# Reshaping a nanobody against a bacterial DUF4287 protein

The starting design was a 119-residue nanobody set against a bacterial DUF4287 domain-containing protein, possibly just one domain of it.

Target: MKVARNLSDETIKNKTGKSTDEWNKIIEDFGSKNHTEIAKFLREKHKVNPWWAQIITNRYEWARGLRKI

Starting nanobody: EVQLVESGGGLVQPGGSLRLSCAASGRTNRIIYIGWFRQAPGQEREFVALIYWRRPSADYSDSAKGRFTISRDNAKNTVYLQMNSLKPEDTGVYFCAAIGVSPYAPIYWGQGTQVTVSS

The predicted pose of the binder on its target:
Amino acid sequence: MKVARNLSDETIKNKTGKSTDEWNKIIEDFGSKNHTEIAKFLREKHKVNPWWAQIITNRYEWARGLRKI
Amino acid sequence: EVQLVESGGGLVQPGGSLRLSCAASGRTNRIIYIGWFRQAPGQEREFVALIYWRRPSADYSDSAKGRFTISRDNAKNTVYLQMNSLKPEDTGVYFCAAIGVSPYAPIYWGQGTQVTVSS
């Protein structure tokens, strides 16, 4: 269980309709690096509620931040 | 590990006000943001408000905007939800929730506090 991402992708998909990978691609296409702009985009264009929009944005930033060290 | 304890719920008349508290303990330095949810009987848990742990940024549901204010006191590791102009439809169990820096950590939930808005 701890080696699997139990809460992440299945829960994200159930609550938002898309997986983390799908959201990451959508955010890449949007092109913003700004947390507030990304979260707003998710809320307004994709109708994601603010809580899940923050989670999705955090995961996108984490994926990019893992390459910073 | 983060523990969350809600308090401040109660019975209030329509138009009244109530302030909820969410006290966080444990590894609180790893929290990114805390939010409030509510759940009426027979309904899904509904987002109300969130606040960043280390920034002054907050967001609200449409039903909360203009009536509720989320705030925090980092010295006390506590997040507050000030609820004004309460309506019977605000009745429910209010939960606070926290998400940490790891995107794969679970969402941490409190036990809930009952808010009842009734004549």

Residues are numbered sequentially along each chain, not by an antibody scheme. The nanobody surrounded the target's helical Trp51 with Tyr33, Phe37, Phe47, Leu50, Ala97 and Ile107. In CDR2, Tyr52 hydrogen-bonded to target His35 and Gln54, and Asp59 formed a salt bridge with target Arg43. CDR3 reached the target's Arg5, Leu7, Arg59 and Trp62.

All structures and binding effects here were computed, not measured in a lab. Each step changed the baseline, meaning the best design so far, and was compared with it.

## Step 1: Tyr33→Ile + Pro103→Gln

Tyr33 in CDR1 lay against target Trp51 and Gln54 and hydrogen-bonded to the target's Ile55 backbone. Pro103 in CDR3 touched target Arg59 and Trp62. The variant was predicted to bind more tightly and became the baseline.

Ile33 kept only the packing, and Gln103 only the Trp62 contact. However, Ile32 now met target Asn58, as did the backbones of Val101 and Ser102. The loops may have settled closer to that helix.

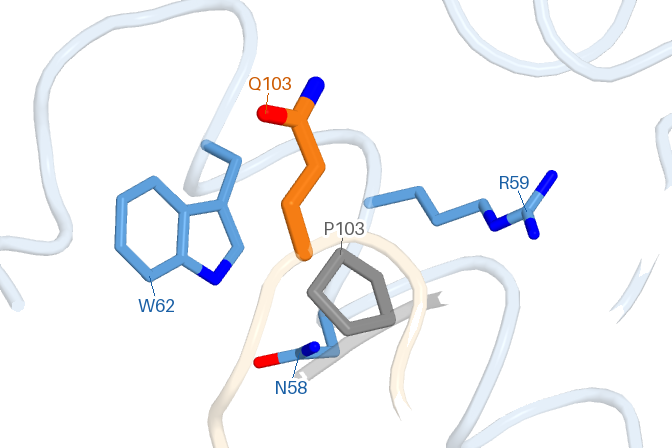
Pro103→Gln near target Asn58, Arg59 and Trp62, with the old side chain gray, the new one orange and target residues blue. These views use one predicted model apiece and draw its polar contacts as dashes; some don't hold up in repeat predictions, and the text doesn't count them.

## Step 2: Ile99→Val + Gln103→Thr

In CDR3, Ile99 rested on target Trp51 and Ile55, and Gln103 on target Trp62. The predicted effect was negative, so the baseline stood.

Val99 kept the same partners, but Thr103 only grazed Trp62. The backbone hydrogen bonds to target Asn58 also disappeared, which may explain the loss.

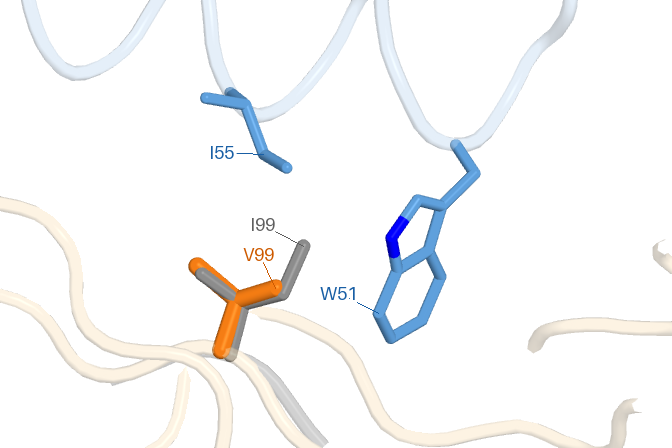
Ile99→Val beside target Trp51 and Ile55.

## Step 3: Ile32→Leu + Gly35→Asp + Val101→Ile + Ala105→Met

Ile32 touched target Asn58, while Val101 made backbone hydrogen bonds to target Asn58 and Trp62 and leaned on target Arg67. Gly35 and Ala105 brushed target Trp51 and Leu7, respectively. This set was predicted to bind far more weakly and was dropped.

No reliable binding arrangement emerged. Burying aspartate's charge beside Trp51 is a plausible, unconfirmed cause.

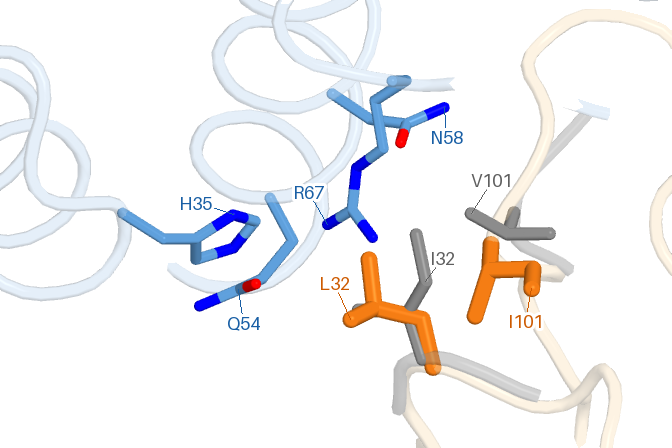
Ile32→Leu and Val101→Ile, overlaid on the earlier design's pose, with target His35, Gln54, Asn58 and Arg67.

## Step 4: Arg30→Lys + Leu50→Met

Arg30 in CDR1 skimmed target Ile69, and Leu50 in CDR2 sat against target Pro50 and Trp51. The pair was predicted to diminish binding and was set aside.

Lys30 found no lasting partner, and Met50 kept leucine's neighbors. These contacts do little to explain the result.

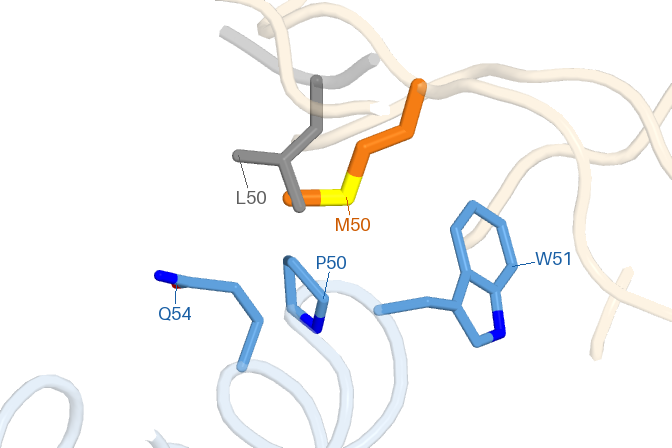
Leu50→Met beside target Pro50, Trp51 and Gln54.

## Step 5: Ile107→Glu

Ile107 in CDR3 nestled among target Leu7, Trp51 and Trp52. Replacing it brought a predicted loss, leaving the baseline unchanged.

Glu107 still touched Leu7, hydrogen-bonded to Trp51 and paired backbone to backbone with target Arg5. But it gave up packing against the tryptophans, and Val101 lost its bonds to target Asn58 and Trp62. With this version of the loop, the trade apparently did not pay.

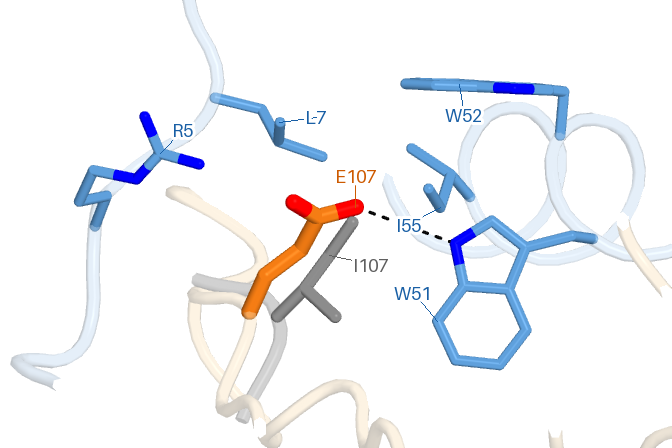
Ile107→Glu with target Arg5, Leu7, Trp51, Trp52 and Ile55.

## Step 6: Asp59→Gln + Tyr104→Glu

Asp59 held the salt bridge to target Arg43, and Tyr104 in CDR3 lay on target Arg59. The changes were predicted to destabilize the complex and were not kept.

Gln59 offered Arg43 a neutral hydrogen bond instead, while Glu104 turned to target Asn6. Losing the charge pair may have hurt, though CDR3 also shed contacts with target Ala4, Arg5 and Asn58.

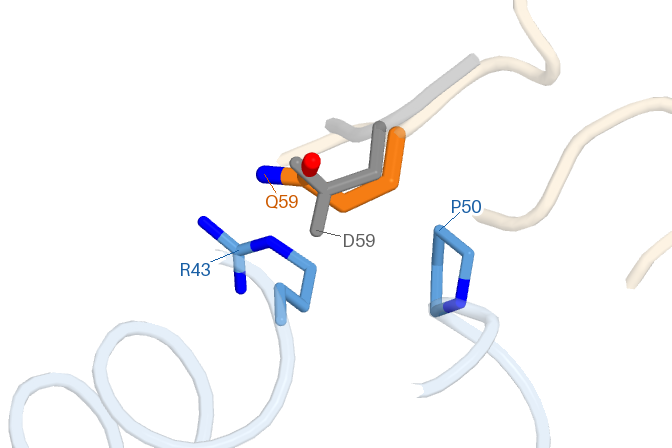
Asp59→Gln beside target Arg43 and Pro50.

## Step 7: Tyr52→Val + Ile99→Arg + Tyr104→Ile + Pro106→Met

Tyr52 engaged target His35, Thr36 and Gln54, and Ile99 touched target Trp51 and Ile55. Tyr104 met target Arg59, and Pro106 met target Ala4 and Arg5. Predicted binding was weaker, and the baseline stayed.

Val52 and Ile104 made no consistent contact, Arg99 left Trp51, and Met106 shifted from Arg5 to target Asn6. Removing the aromatic rings probably left too little surface engaged.

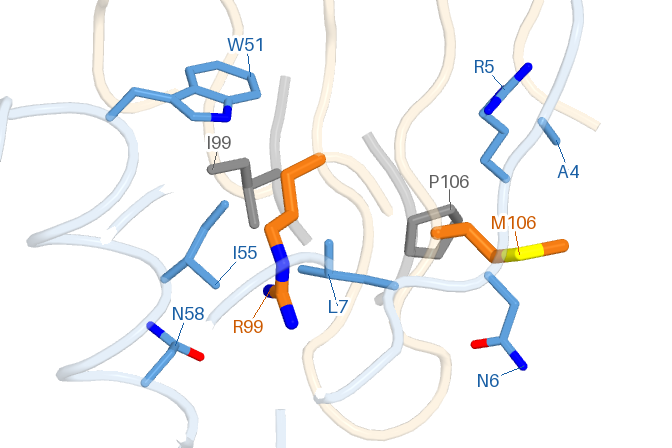
Pro106→Met and Ile99→Arg with target Ala4, Arg5, Asn6, Leu7, Trp51, Ile55 and Asn58.

## Step 8: Ile33→Phe

Ile33 sat against target Trp51 and Gln54. The swap had a negative predicted effect and was dropped.

Phe33 touched the same residues, but Tyr52 slipped off target His35, and Val101 exchanged its bonds to target Asn58 and Trp62 for contact with target Ile69. The larger ring may have disturbed the loops as they then sat.

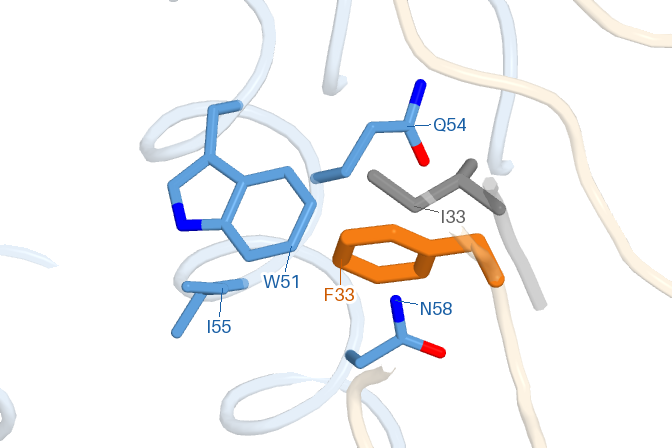
Ile33→Phe with target Trp51, Gln54, Ile55 and Asn58.

## Step 9: Gln103→Glu + Pro106→His

Gln103 rested on target Trp62, and Pro106 on target Ala4 and Arg5. This variant was predicted to bind more weakly and went no further.

Glu103 stayed on Trp62, and His106 hydrogen-bonded to target Asn6. That may not have offset losing the Arg5 contact and Val101's bond to target Asn58.

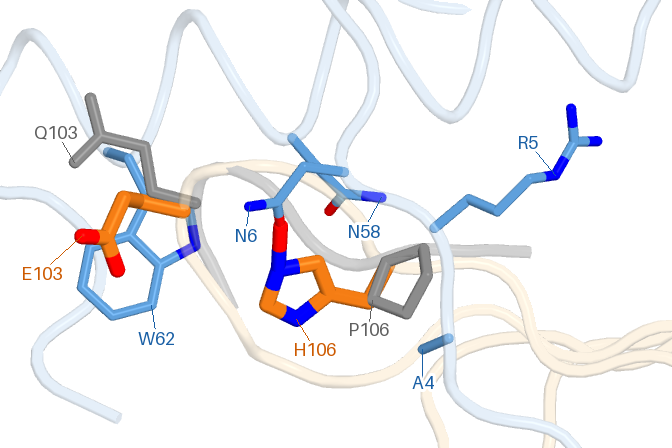
Pro106→His and Gln103→Glu with target Ala4, Arg5, Asn6, Asn58 and Trp62.

## Step 10: Ile33→Phe + Val101→Arg + Ala105→Leu + Ile107→Glu

Ile33 touched target Trp51 and Gln54, and Val101 engaged target Asn58, Trp62 and Arg67. Ala105 grazed target Leu7, and Ile107 met target Leu7, Trp51 and Trp52. Together, the changes were predicted to boost binding, giving a new baseline.

Leu105 reached target Ile55, Asn58 and Arg59, Glu107 paired with the target's Arg5 backbone, and Tyr52 gained a hydrogen bond to Asn58. Phe33 kept its partners, while Arg101 had no stable one.

Phe33 and Glu107 had each been a predicted loss alone, both times costing Val101's backbone bonds. Perhaps Leu105 gave the loop an alternative anchor, although no variant isolated that change.

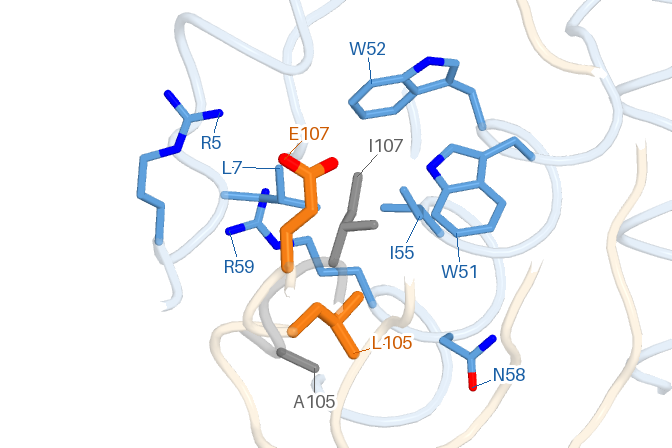
Ile107→Glu and Ala105→Leu with target Arg5, Leu7, Trp51, Trp52, Ile55, Asn58 and Arg59.

## Step 11: Pro106→Thr

Pro106 now only skimmed the target strand at Ala4, Arg5 and Asn6. The change gave a predicted gain and was carried forward.

Thr106 hydrogen-bonded to Asn6, Leu105 paired with the target's Leu7 backbone, and Glu107 added contacts with target Arg5 and Trp51. Threonine suits extended strands and frees the backbone from proline's ring, which probably helped CDR3 align. Histidine had also reached Asn6, in an earlier loop and without a predicted gain, so that bond may not suffice.

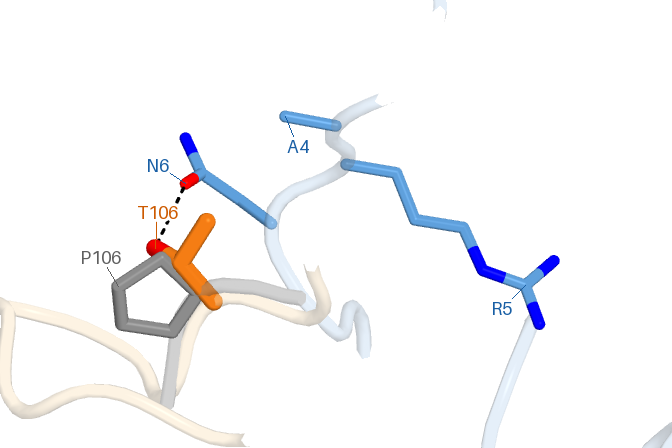
Pro106→Thr beside target Ala4, Arg5 and Asn6.

## Step 12: Ala98→Tyr + Leu105→Ala

Ala98 in CDR3 brushed target Trp51. Leu105 paired with target Leu7 and lay against target Ile55 and Arg59. The complex was predicted to be less stable, so the baseline held.

Tyr98 met target Ala4, and Ala105 took over the pairing with target Arg5 from Glu107. Thr106 lost its bond to target Asn6, and Ala97 left Trp51. The strand seems to have slipped out of register.

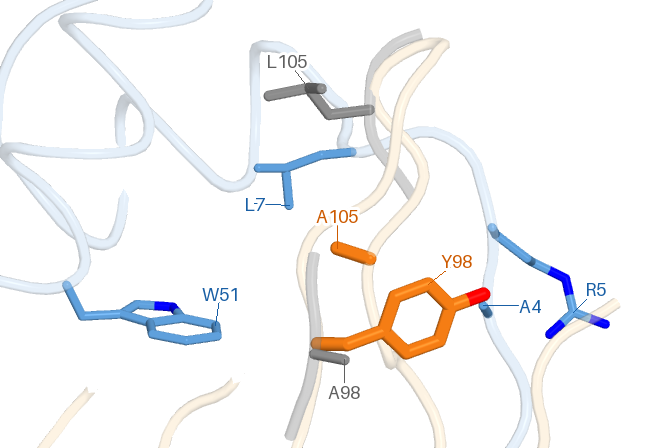
Leu105→Ala and Ala98→Tyr, with the old binder overlaid on the new pose, near target Ala4, Arg5, Leu7 and Trp51.

## Step 13: Trp53→Arg + Ser57→Ile

Neither CDR2 residue touched the target consistently. The pair was predicted to stabilize the complex and joined the baseline.

Arg53 still had no regular partner, and Ile57 only grazed target His35 and Gln54. Between them, the nanobody's Arg55 now lay against His35 and hydrogen-bonded to it, suggesting an indirect benefit through loop shape.

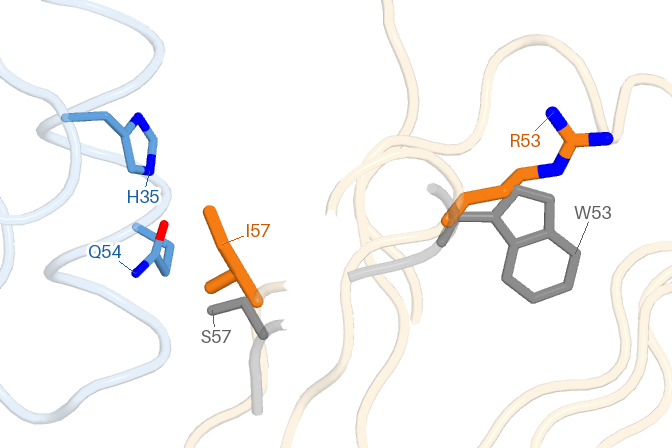
Ser57→Ile and Trp53→Arg near target His35 and Gln54.

## Step 14: Ile32→Met + Tyr52→Phe + Leu105→Ile + Glu107→Ser

Ile32 skimmed target Asn58, and Tyr52 hydrogen-bonded to target His35, Gln54 and Asn58. Leu105 touched target Leu7, Ile55 and Arg59, while Glu107 had a salt bridge to target Arg5 and a hydrogen bond to target Trp51. The predicted loss was large, and the set was discarded.

Met32 settled against Asn58, but Phe52, lacking a hydroxyl, made no hydrogen bonds. Ile105 left Ile55, Ser107 lost the salt bridge and the Trp51 bond, and Trp109 unpaired from target Val3. Weakening several anchors together was the likely cause.

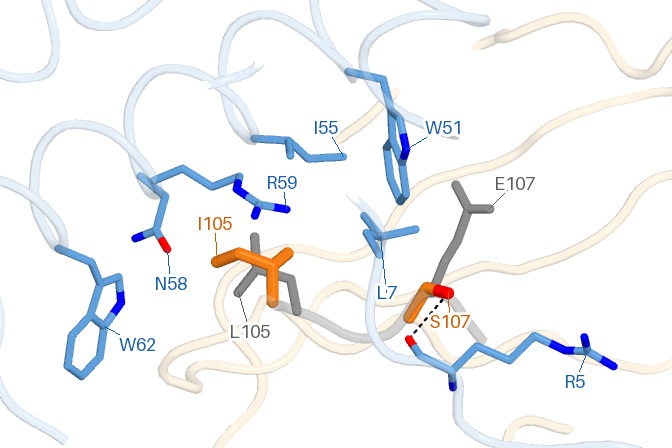
Leu105→Ile and Glu107→Ser with target Arg5, Leu7, Trp51, Ile55, Asn58, Arg59 and Trp62.

## Step 15: Tyr52→Trp + Ile99→Leu

Tyr52 was bonded to target His35, Gln54 and Asn58, and Ile99 rested on target Trp51 and Ile55. The changes were predicted to diminish binding and were left out.

The nanobody's new Trp52 hydrogen-bonded only to Gln54, Leu99 lost Trp51, and Leu105 lost Ile55. New contacts from the nanobody's Arg55 and Arg101 apparently did not compensate.

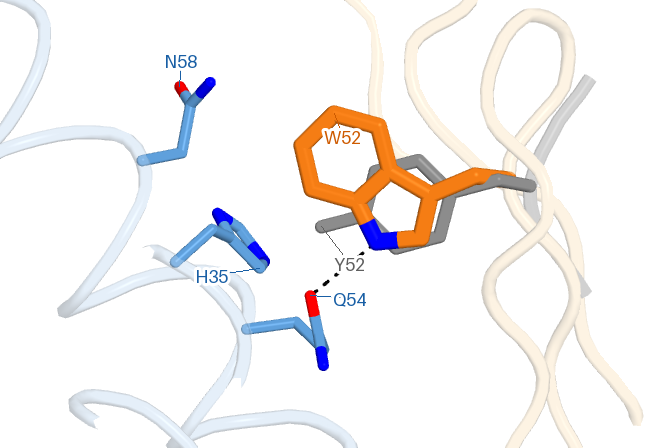
Tyr52→Trp beside target His35, Gln54 and Asn58.

## Step 16: Gly100→Trp + Gln103→Glu + Tyr104→Ser + Glu107→Leu

Gly100 had no steady partner, Gln103 brushed target Trp62, and Tyr104's backbone bonded to target Arg59. Glu107 engaged target Arg5, Leu7 and Trp51. Predicted binding was essentially unchanged, and the baseline was retained.

Trp100 and Glu103 made no lasting contact, and Ser104 only light ones. Leu107 lost the salt bridge and the Trp51 bond but kept the Arg5 backbone pairing and Leu7 packing, while Phe33 gained target Ile55. Glutamate's charge may therefore be dispensable.

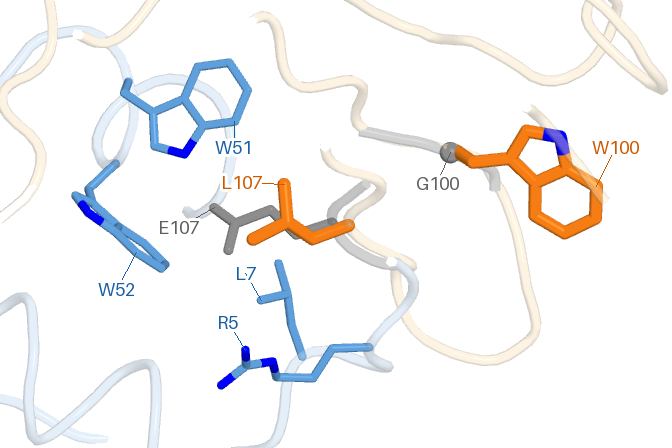
Glu107→Leu and Gly100→Trp with target Arg5, Leu7, Trp51 and Trp52.

## Step 17: Phe33→Met + Ala98→Asp + Arg101→Lys + Ser102→Asp

Phe33 lay against target Trp51 and Gln54, and Arg101 now touched target Ile69 and bonded to its backbone. Ala98 grazed target Trp51, and Ser102 target Asn6 and Trp62. The predicted effect was negative, so none was adopted.

Met33 kept its partners, Lys101 lost Ile69, and the aspartates made only glancing contact. Ala97 and Glu107 both let go of Trp51, so a looser fit there may be responsible.

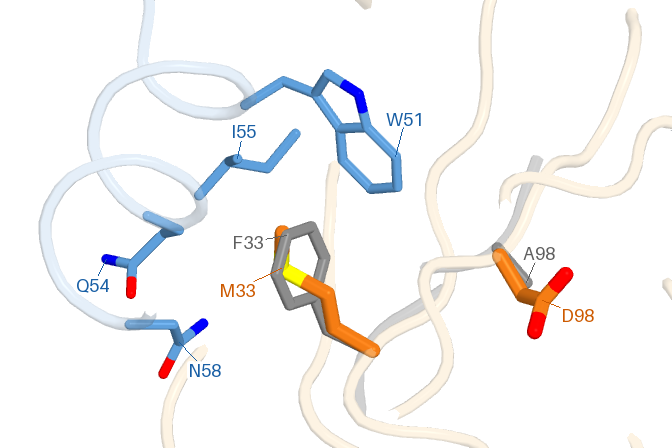
Phe33→Met and Ala98→Asp with target Trp51, Gln54, Ile55 and Asn58.

## The best design

The step 13 design was best overall, with a confidently modelled interface and far tighter predicted binding than the start. It carried Tyr33→Phe + Trp53→Arg + Ser57→Ile + Val101→Arg + Pro103→Gln + Ala105→Leu + Pro106→Thr + Ile107→Glu.

Final nanobody: EVQLVESGGGLVQPGGSLRLSCAASGRTNRIIFIGWFRQAPGQEREFVALIYRRRPIADYSDSAKGRFTISRDNAKNTVYLQMNSLKPEDTGVYFCAAIGRSQYLTEYWGQGTQVTVSS

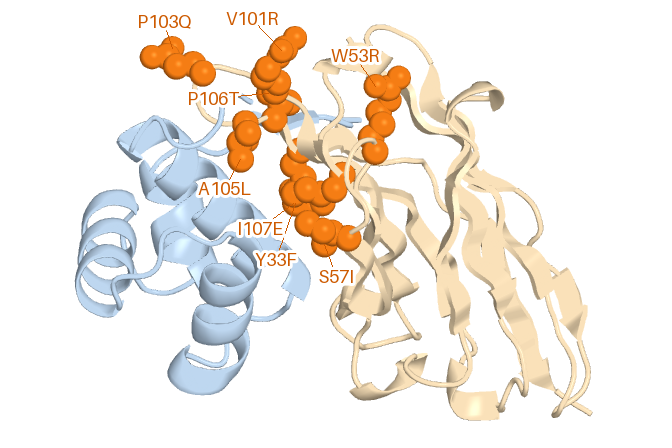
The final complex, with the target pale blue, the nanobody pale orange and side chains that differ from the start as orange spheres.

## What this target wants

The predictions favor a hydrophobic cradle around target Pro50, Trp51 and Ile55, built from the nanobody's Phe33, Phe37, Phe47, Leu50, Ala97 and Ile99. Beside it, they favor polar partners: Tyr52 for target His35, Gln54 and Asn58, Arg55 for target His35, and Asp59 for target Arg43.

They also favor CDR3 running along the target's Val3 to Leu7 stretch, with backbone pairing from positions 105, 107 and 109. Leucine at 105 reaches across to target Ile55 and Arg59, and threonine at 106 was the only change to give a predicted gain alone. Position 107 appears to accept glutamate or leucine, depending on its surroundings.

The modelled results argue against replacing Tyr52 or Ile99, neutralizing Asp59, shrinking Leu105, or putting aspartate or bulk at positions 35 and 98 near target Trp51. Those warnings come from combined changes, so individual blame is uncertain. Context mattered too: Phe33 and Glu107 were each predicted to weaken binding alone, yet both belonged to the best design.